The target is a C1q domain-containing protein from Sordariomyceta.

Target sequence: MATVVPVTVNYEINQPSEGQYEVNQVAPEEPAQLNSGNRKEFSFDVKIFSCVGYYDPDTKTIGVYPKILGQQIGDGYAAGLDTGLQIQLALAVYNGSVRFNKVGNELKVYLHLKPLLPWGDSINYEGTVLHL

Starting minibinder sequence: SRRYRVVFEVRPEDRDAMARFLRRMFGERLERLVPLSDTAIEVVVRDVSEPNIVLVGMAVNDRFFPNGTLRFSVAPWPPQ

This is the structural model for those sequences.
């Protein structure tokens, strides 16, 4: 059973006059700085989604820092390798999830994003991010 | 086919990146993109509703104004 983390970006939208818009978001927390000399690091990019992360063999944990459109969302997320991690994404122009879990001797990723814009494309990806 | 003129405020250092972003976000629905000044980009878009323009605005805010306010205007095109 994977660790499941919901991630939502909240927006305020004001229309001070007809056709004039102001958009703010609740500022995300700054990313935590993690220092480990023993981690195996990974990254991947699939269209608007990118991610950097690590596996720490000393603690058997994985950590990930997802990004949408080049902007990190949230403050980094971690789970035990044997548990796995699923991040539920409720974003401006996409909803979906990304999941990381061990399969055999590999850390695998499963990305599924559904567009909110009617001309947008679904994003679906499955791959190996690390050989453990 | 319905068209809108949309003018986005932008910081001068982000203007080229925002232009590329807007081209990607609107895709084939982008009819024209014009850097009006160091701080403003105009687009004309077709077959895009005003609520969907606001959704793009939220994505622009996320990418370029994560700790601030994005301002943009929307008007039918051509005017009147």
């Amino acid at each position: 059973m994977a660790t499941v983390v919901p991630v939502t970006v909240n927006y305020e939208i004001n229309q001070p006059s007809e056709g004039q818009y102001e958009v703010n978001q609740v500022a995300p927390e700054e990313p935590a700085q993690l220092n480990s000399g023993n981690r195996k690091e990974f990254s991947f990019d699939v269209k608007i989604f990118s991610c950097v992360g690590y596996y720490d063999p000393d603690t058997k944990t994985i950590g990930v820092y997802p990004k949408i459109l080049g902007q990190q969302i949230g403050d980094g997320y971690a789970a035990g390798l044997d548990t796995g991690l699923q991040i539920q994404l409720a974003l401006a122009v996409y909803n979906g999830s990304v999941r990381f879990n061990k399969v055999g001797n590999e850390l695998k990723v499963y990305l599924h994003l559904k567009p909110l814009l009617p001309w947008g494309d679904s994003i679906n990806y499955e791959g190996t991010v690390l050989h453990l | 086919s319905r068209r809108y003129r949309v003018v986005f405020e932008v910081r001068p250092e982000d203007r080229d990146a925002m232009a590329r972003f807007l081209r990607r976000m609107f895709g084939e629905r982008l009819e024209r993109l014009v850097p009006l000044s160091d701080t403003a980009i105009e687009v004309v878009v077709r077959d895009v509703s005003e609520p969907n323009i606001v959704l793009v605005g939220m994505a622009v805010n996320d990418r370029f104004f994560p700790n601030g306010t994005l301002r943009f205007s929307v008007a039918p095109w051509p005017p009147q």

All structures here are computed, and every effect on binding is a prediction drawn from them rather than a measurement.

## Mutant 1: M58V

With M58V in its second helix, the binder is expected to be about as strong as the starting design. Neither sequence can be placed reliably on the target, so there are no contacts to compare. M58 stays.

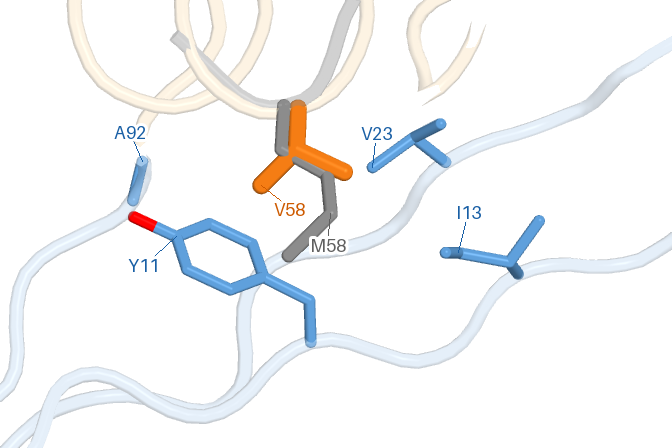
M58V, with the old side chain in gray, the new one in orange, and target residues Y11, I13, V23 and A92 in blue. Only one of the repeated predictions is pictured each time, with dashes for its possible hydrogen bonds; the text counts only contacts that most of the models share.

## Mutant 2: D62L

The replacement D62L, also in helix 2, is expected to make a far stronger binder. The design now adopts a well-defined position, with its leucine against target I68, L69 and Q71. This largely nonpolar patch probably welcomes leucine, whereas burying aspartate there would mean stripping water from a charge. The mutant becomes the best design so far.

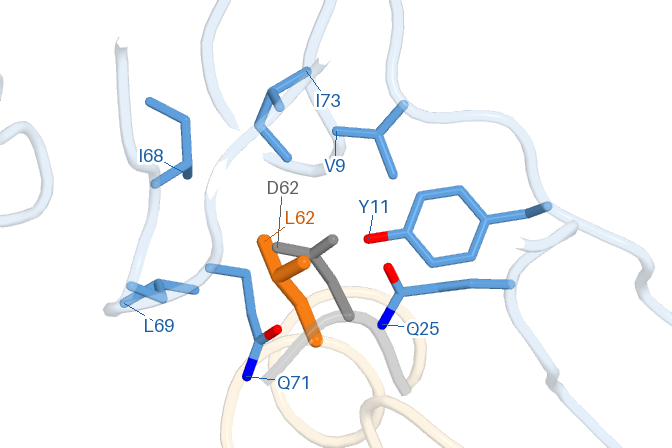
D62L with target residues V9, Y11, Q25, I68, L69 and Q71.

## Mutant 3: N52E

N52E, earlier in helix 2, leaves the expected binding strength essentially unchanged. Asparagine and glutamate both lie against target L117, P118 and W119, none of which offers the new charge a complementary partner. The replacement is not kept.

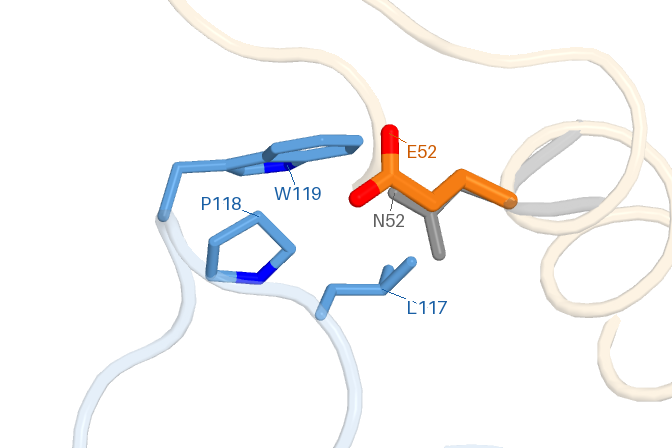
N52E with target residues L117, P118 and W119.

## Mutant 4: R63L

A weaker binder is expected from R63L in helix 2. Arginine rests on target L69, while leucine touches target I68 and Q71 and forms a hydrogen bond to Q71 through its backbone.

Elsewhere, binder R24 reaches target I48, and binder N61 and T69 gain hydrogen bonds to target Q25 and N24, respectively. However, binder L62 loses target I68 and binder P66 loses target Q71. The rearrangement apparently costs more than it returns, and R63 stays.

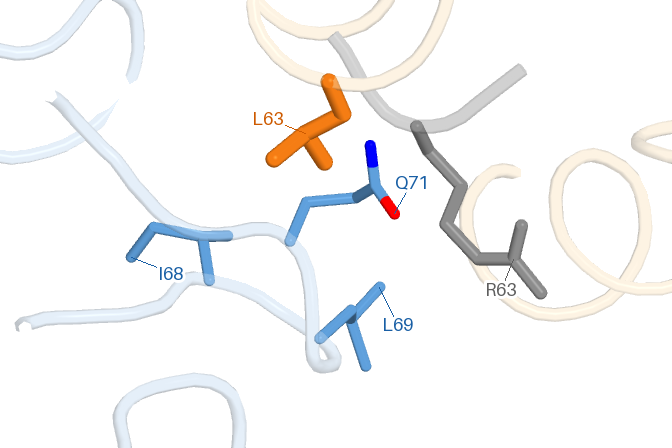
R63L with target residues I68, L69 and Q71.

## Mutant 5: N61M

The helix 2 mutant N61M is expected to be a far stronger binder. Asparagine touches target V23 and makes hydrogen bonds to its backbone and to target Q25. Methionine gives up those bonds and lies along target V23, N24 and Q25. Binder M58 also loses a backbone hydrogen bond to target Y11, and binder L62 parts from target I68.

A flexible nonpolar chain may gain more by covering this strand than asparagine gains from bonds it could also make with water. The best design so far now carries D62L and N61M.

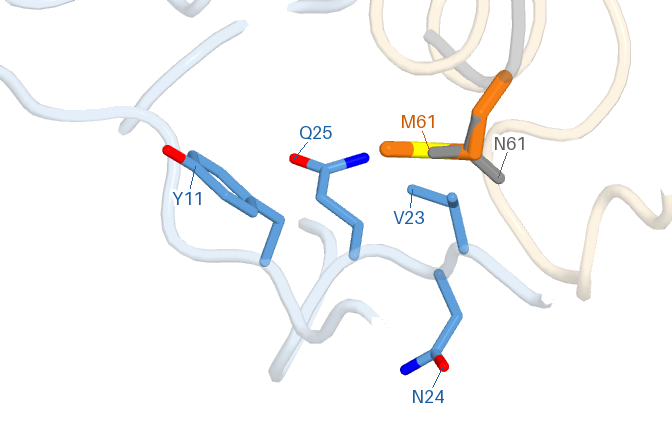
N61M with target residues Y11, V23, N24 and Q25.

## Mutant 6: M58A

With M58A in helix 2, the design is expected to be neither a stronger nor a weaker binder. Alanine keeps methionine's contact with target Y11, suggesting that a long side chain is dispensable here. Binder F26 and L55 pick up target W119 and V93, respectively, while the backbone of binder P66 loses its hydrogen bond to target Q25. M58 is retained.

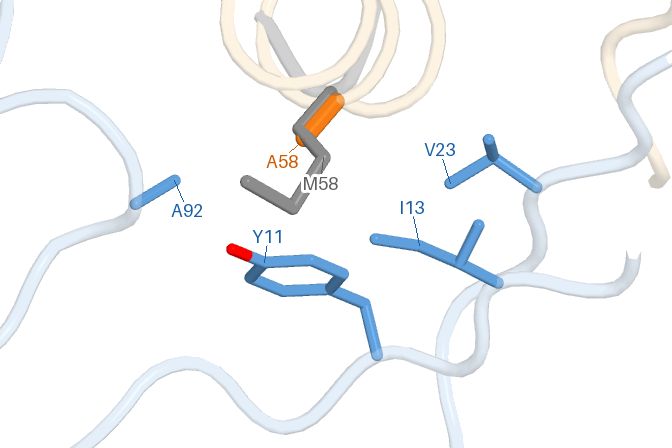
M58A with target residues Y11, I13, V23 and A92.

## Mutant 7: L62Y

L62Y in helix 2 is expected to give a far weaker binder. In the best design so far, leucine touches target V9 and L69. Tyrosine keeps V9 but trades L69 for target Q25 and A92, and the bond from binder P66 to Q25 disappears. The larger, polar-tipped ring probably fits poorly in the space that leucine fills. L62 stays.

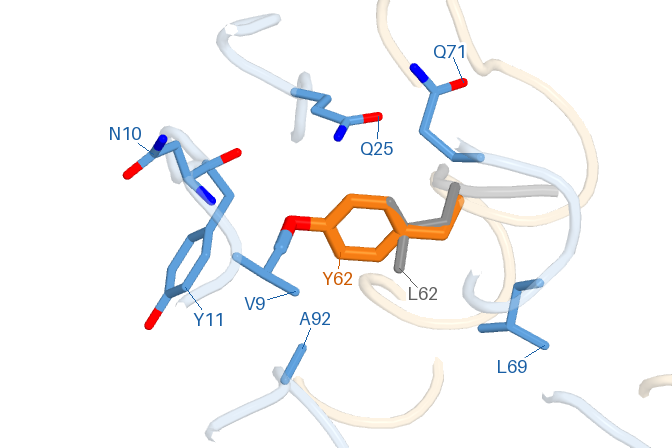
L62Y with target residues V9, Q25, L69 and A92.

## Mutant 8: V56A

Shortening a helix 2 side chain with V56A is expected to produce a much weaker binder. Valine sits against target L117, which alanine only grazes. Binder F21 loses target L69, binder L62 loses target V9, and binder P66 loses its bond to target Q25. A new contact between binder F26 and target W119 does not compensate. Valine's bulk may help seat the whole helix, and it is kept.

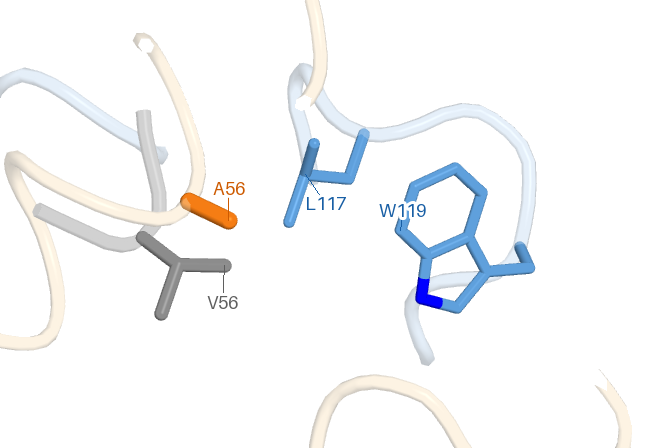
V56A with target residues L117 and W119.

## Mutant 9: L62P

A far weaker binder is expected when helix 2 carries L62P. Leucine's contacts with target V9 and L69 give way to a complex with no reliable arrangement. Proline lacks the backbone NH needed for helical hydrogen bonding, so it may distort the helix as well as remove leucine's packing. The mutant is set aside.

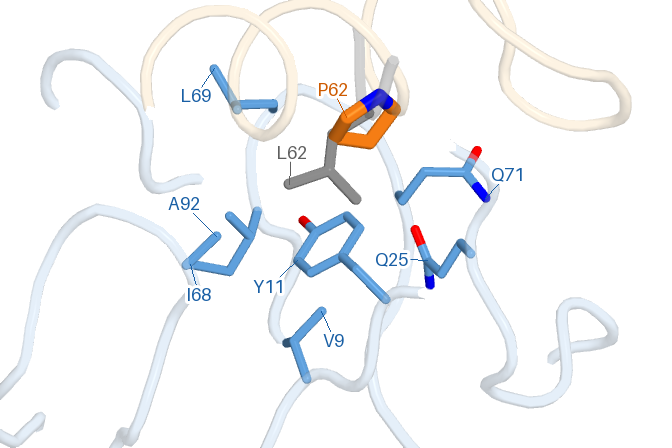
L62P with target residues V9, I68, L69 and Q71.

## Mutant 10: V48I

The loop mutant V48I is expected to be a much weaker binder. Both side chains touch target W119, and the only contact lost is the backbone hydrogen bond from binder P66 to target Q25. M58A loses that bond without penalty, so the contacts do not explain this result. V48 stays.

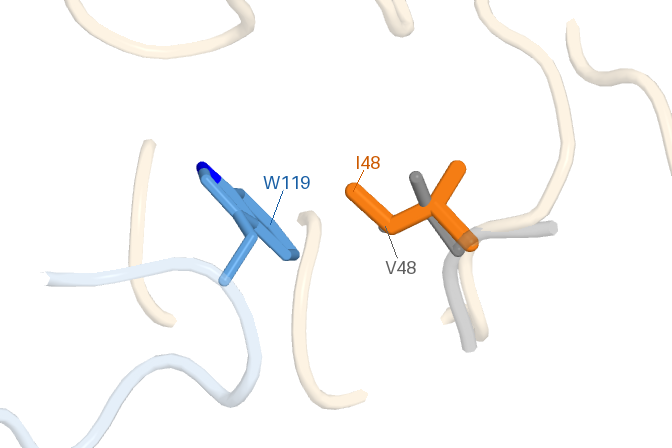
V48I with target residue W119.

## Mutant 11: L62G

With L62G in helix 2, the design is expected to be a far weaker binder. Glycine has no side chain to meet target V9 and L69, and the binder can no longer be placed with confidence. Lost packing and a more flexible helix are both plausible causes. Leucine is retained.

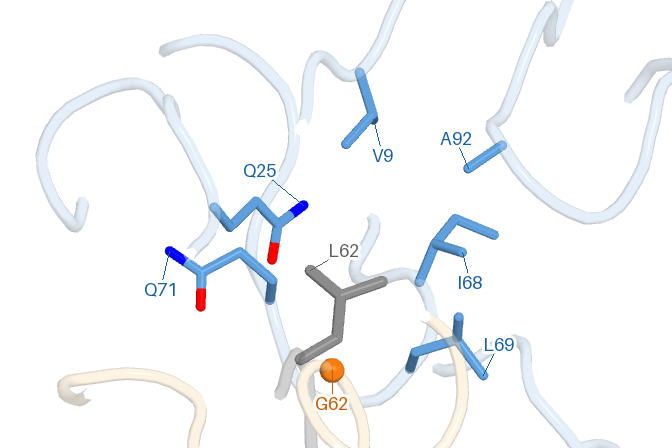
L62G with target residues V9, I68, L69 and Q71.

## Mutant 12: M61W

M61W in helix 2 is expected to yield a far weaker binder. Tryptophan keeps methionine's contacts with target V23, N24 and Q25, adds target V9 and Y11, and forms a hydrogen bond to the V23 backbone. Binder L62 gains target I68 and Q71, and binder T69 bonds to target N24.

Against this, binder F72 loses target V23 and binder P66 loses its bond to target Q25. The rigid ring may shift its neighbors out of place, and touching more of the target need not mean fitting it better. M61 stays.

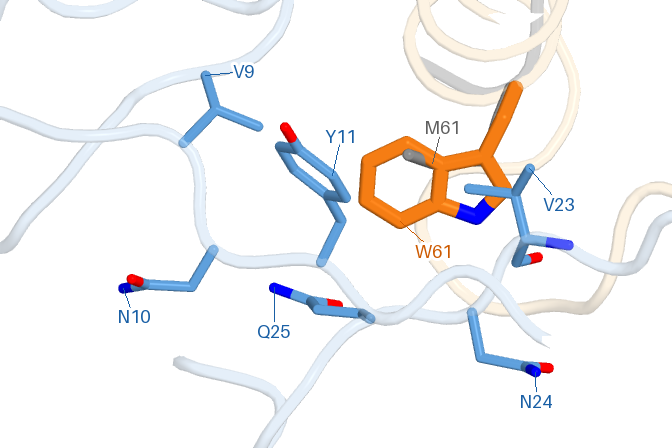
M61W with target residues V9, Y11, V23, N24 and Q25.

## Mutant 13: L55Y

The helix 2 mutant L55Y is expected to be a weaker binder. Both side chains meet target L116 and L117, and binder M25 gains target V93, so no lost contact accounts for the decline. The target's leucines may simply suit an aliphatic partner better than a ring bearing a hydroxyl. L55 is kept.

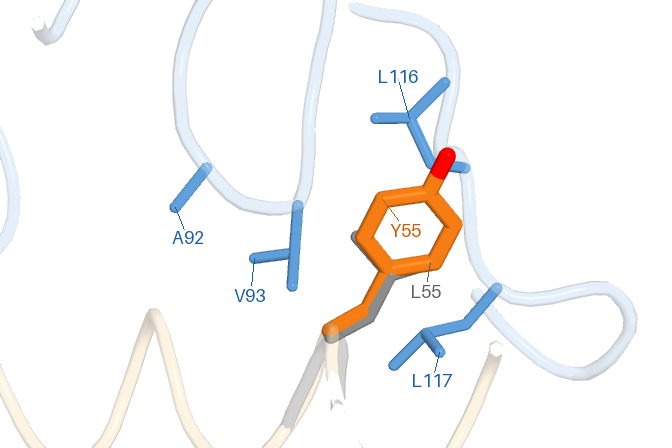
L55Y with target residues A92, V93, L116 and L117.

## Mutant 14: N67K

N67K, in the loop after helix 2, is expected to make a stronger binder. Asparagine hardly reaches target P28, whereas lysine lies against it and forms a hydrogen bond to the backbone of target E29. Binder L70 also gains target V23, while binder L62 loses target V9. Lysine's length probably helps, and its charge may suit this acidic loop, although no salt bridge appears. N67K joins D62L and N61M in the best design so far.

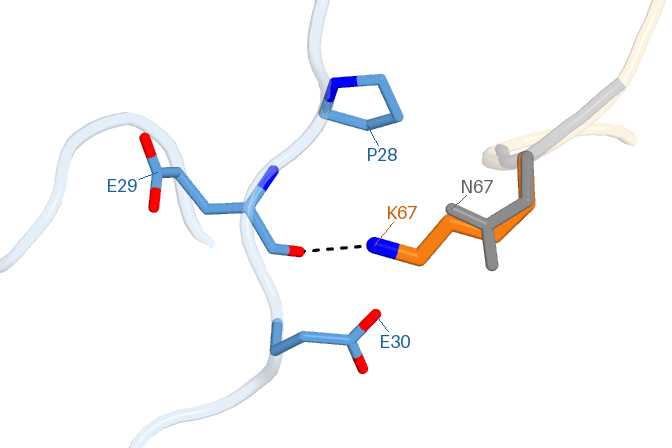
N67K with target residues P28, E29 and E30.

## Mutant 15: R71F

A weaker binder is expected from R71F in strand 4. Arginine forms a salt bridge with target E22, while phenylalanine touches the glutamate without balancing its charge, a likely reason for the decline. Binder K67 and L70 also lose their packing against target P28 and V23, respectively, though binder L62 regains target V9. R71 stays.

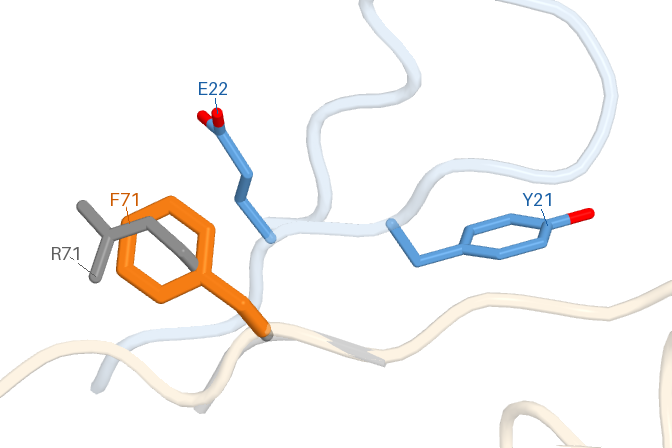
R71F with target residues Y21 and E22.

## Mutant 16: F72I

The strand 4 mutant F72I is expected to be a binder of similar strength. Isoleucine preserves the packing and the backbone-to-backbone hydrogen bond with target Y21, which may matter more than the ring. Binder positions 70 and 72 no longer pack against target V23, but binder V56 gains target W119 and binder S73 bonds to target Q20. The replacement is not carried forward.

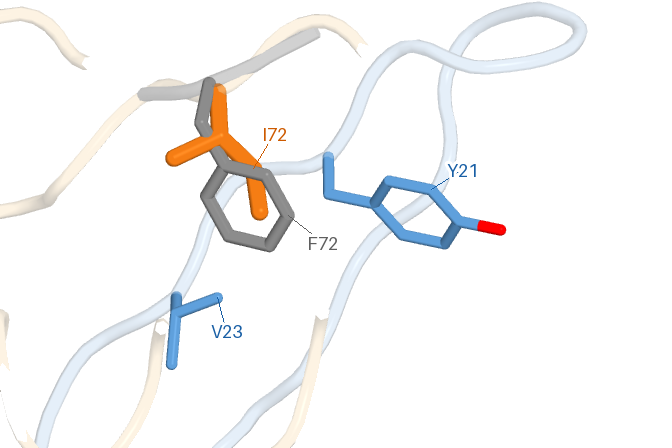
F72I with target residues Y21 and V23.

## What the target favors

The best design overall carries N61M, D62L and N67K, and is expected to be a far stronger binder than the starting design.

Final sequence: SRRYRVVFEVRPEDRDAMARFLRRMFGERLERLVPLSDTAIEVVVRDVSEPNIVLVGMAVMLRFFPKGTLRFSVAPWPPQ

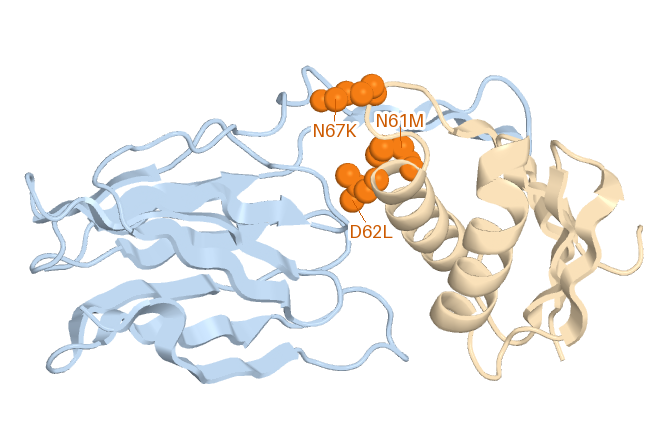
The whole final complex, with the target in pale blue, the binder in pale orange, and the side chains changed by N61M, D62L and N67K as orange spheres.

The predictions favor an interface carried by medium-sized nonpolar side chains on binder helix 2: leucine at 62 against target L69, methionine at 61 along target V23 to Q25, and L55 and V56 against the target loop around L117. Binder position 48, beside target W119, prefers valine to isoleucine.

Binder strand 4 pairs through its backbone with target G19, Y21 and V23. Nearby, the predictions favor long, positively charged side chains, with binder R71 facing target E22 and binder K67 reaching target P28 and E29. Binder positions 52, 58 and 72 tolerate the replacements tried.

The predictions argue against aromatic side chains at binder positions 55, 61, 62 and 71, and against aspartate, glycine or proline at 62. They also disfavor trimming V56 to alanine or exchanging R63 for leucine.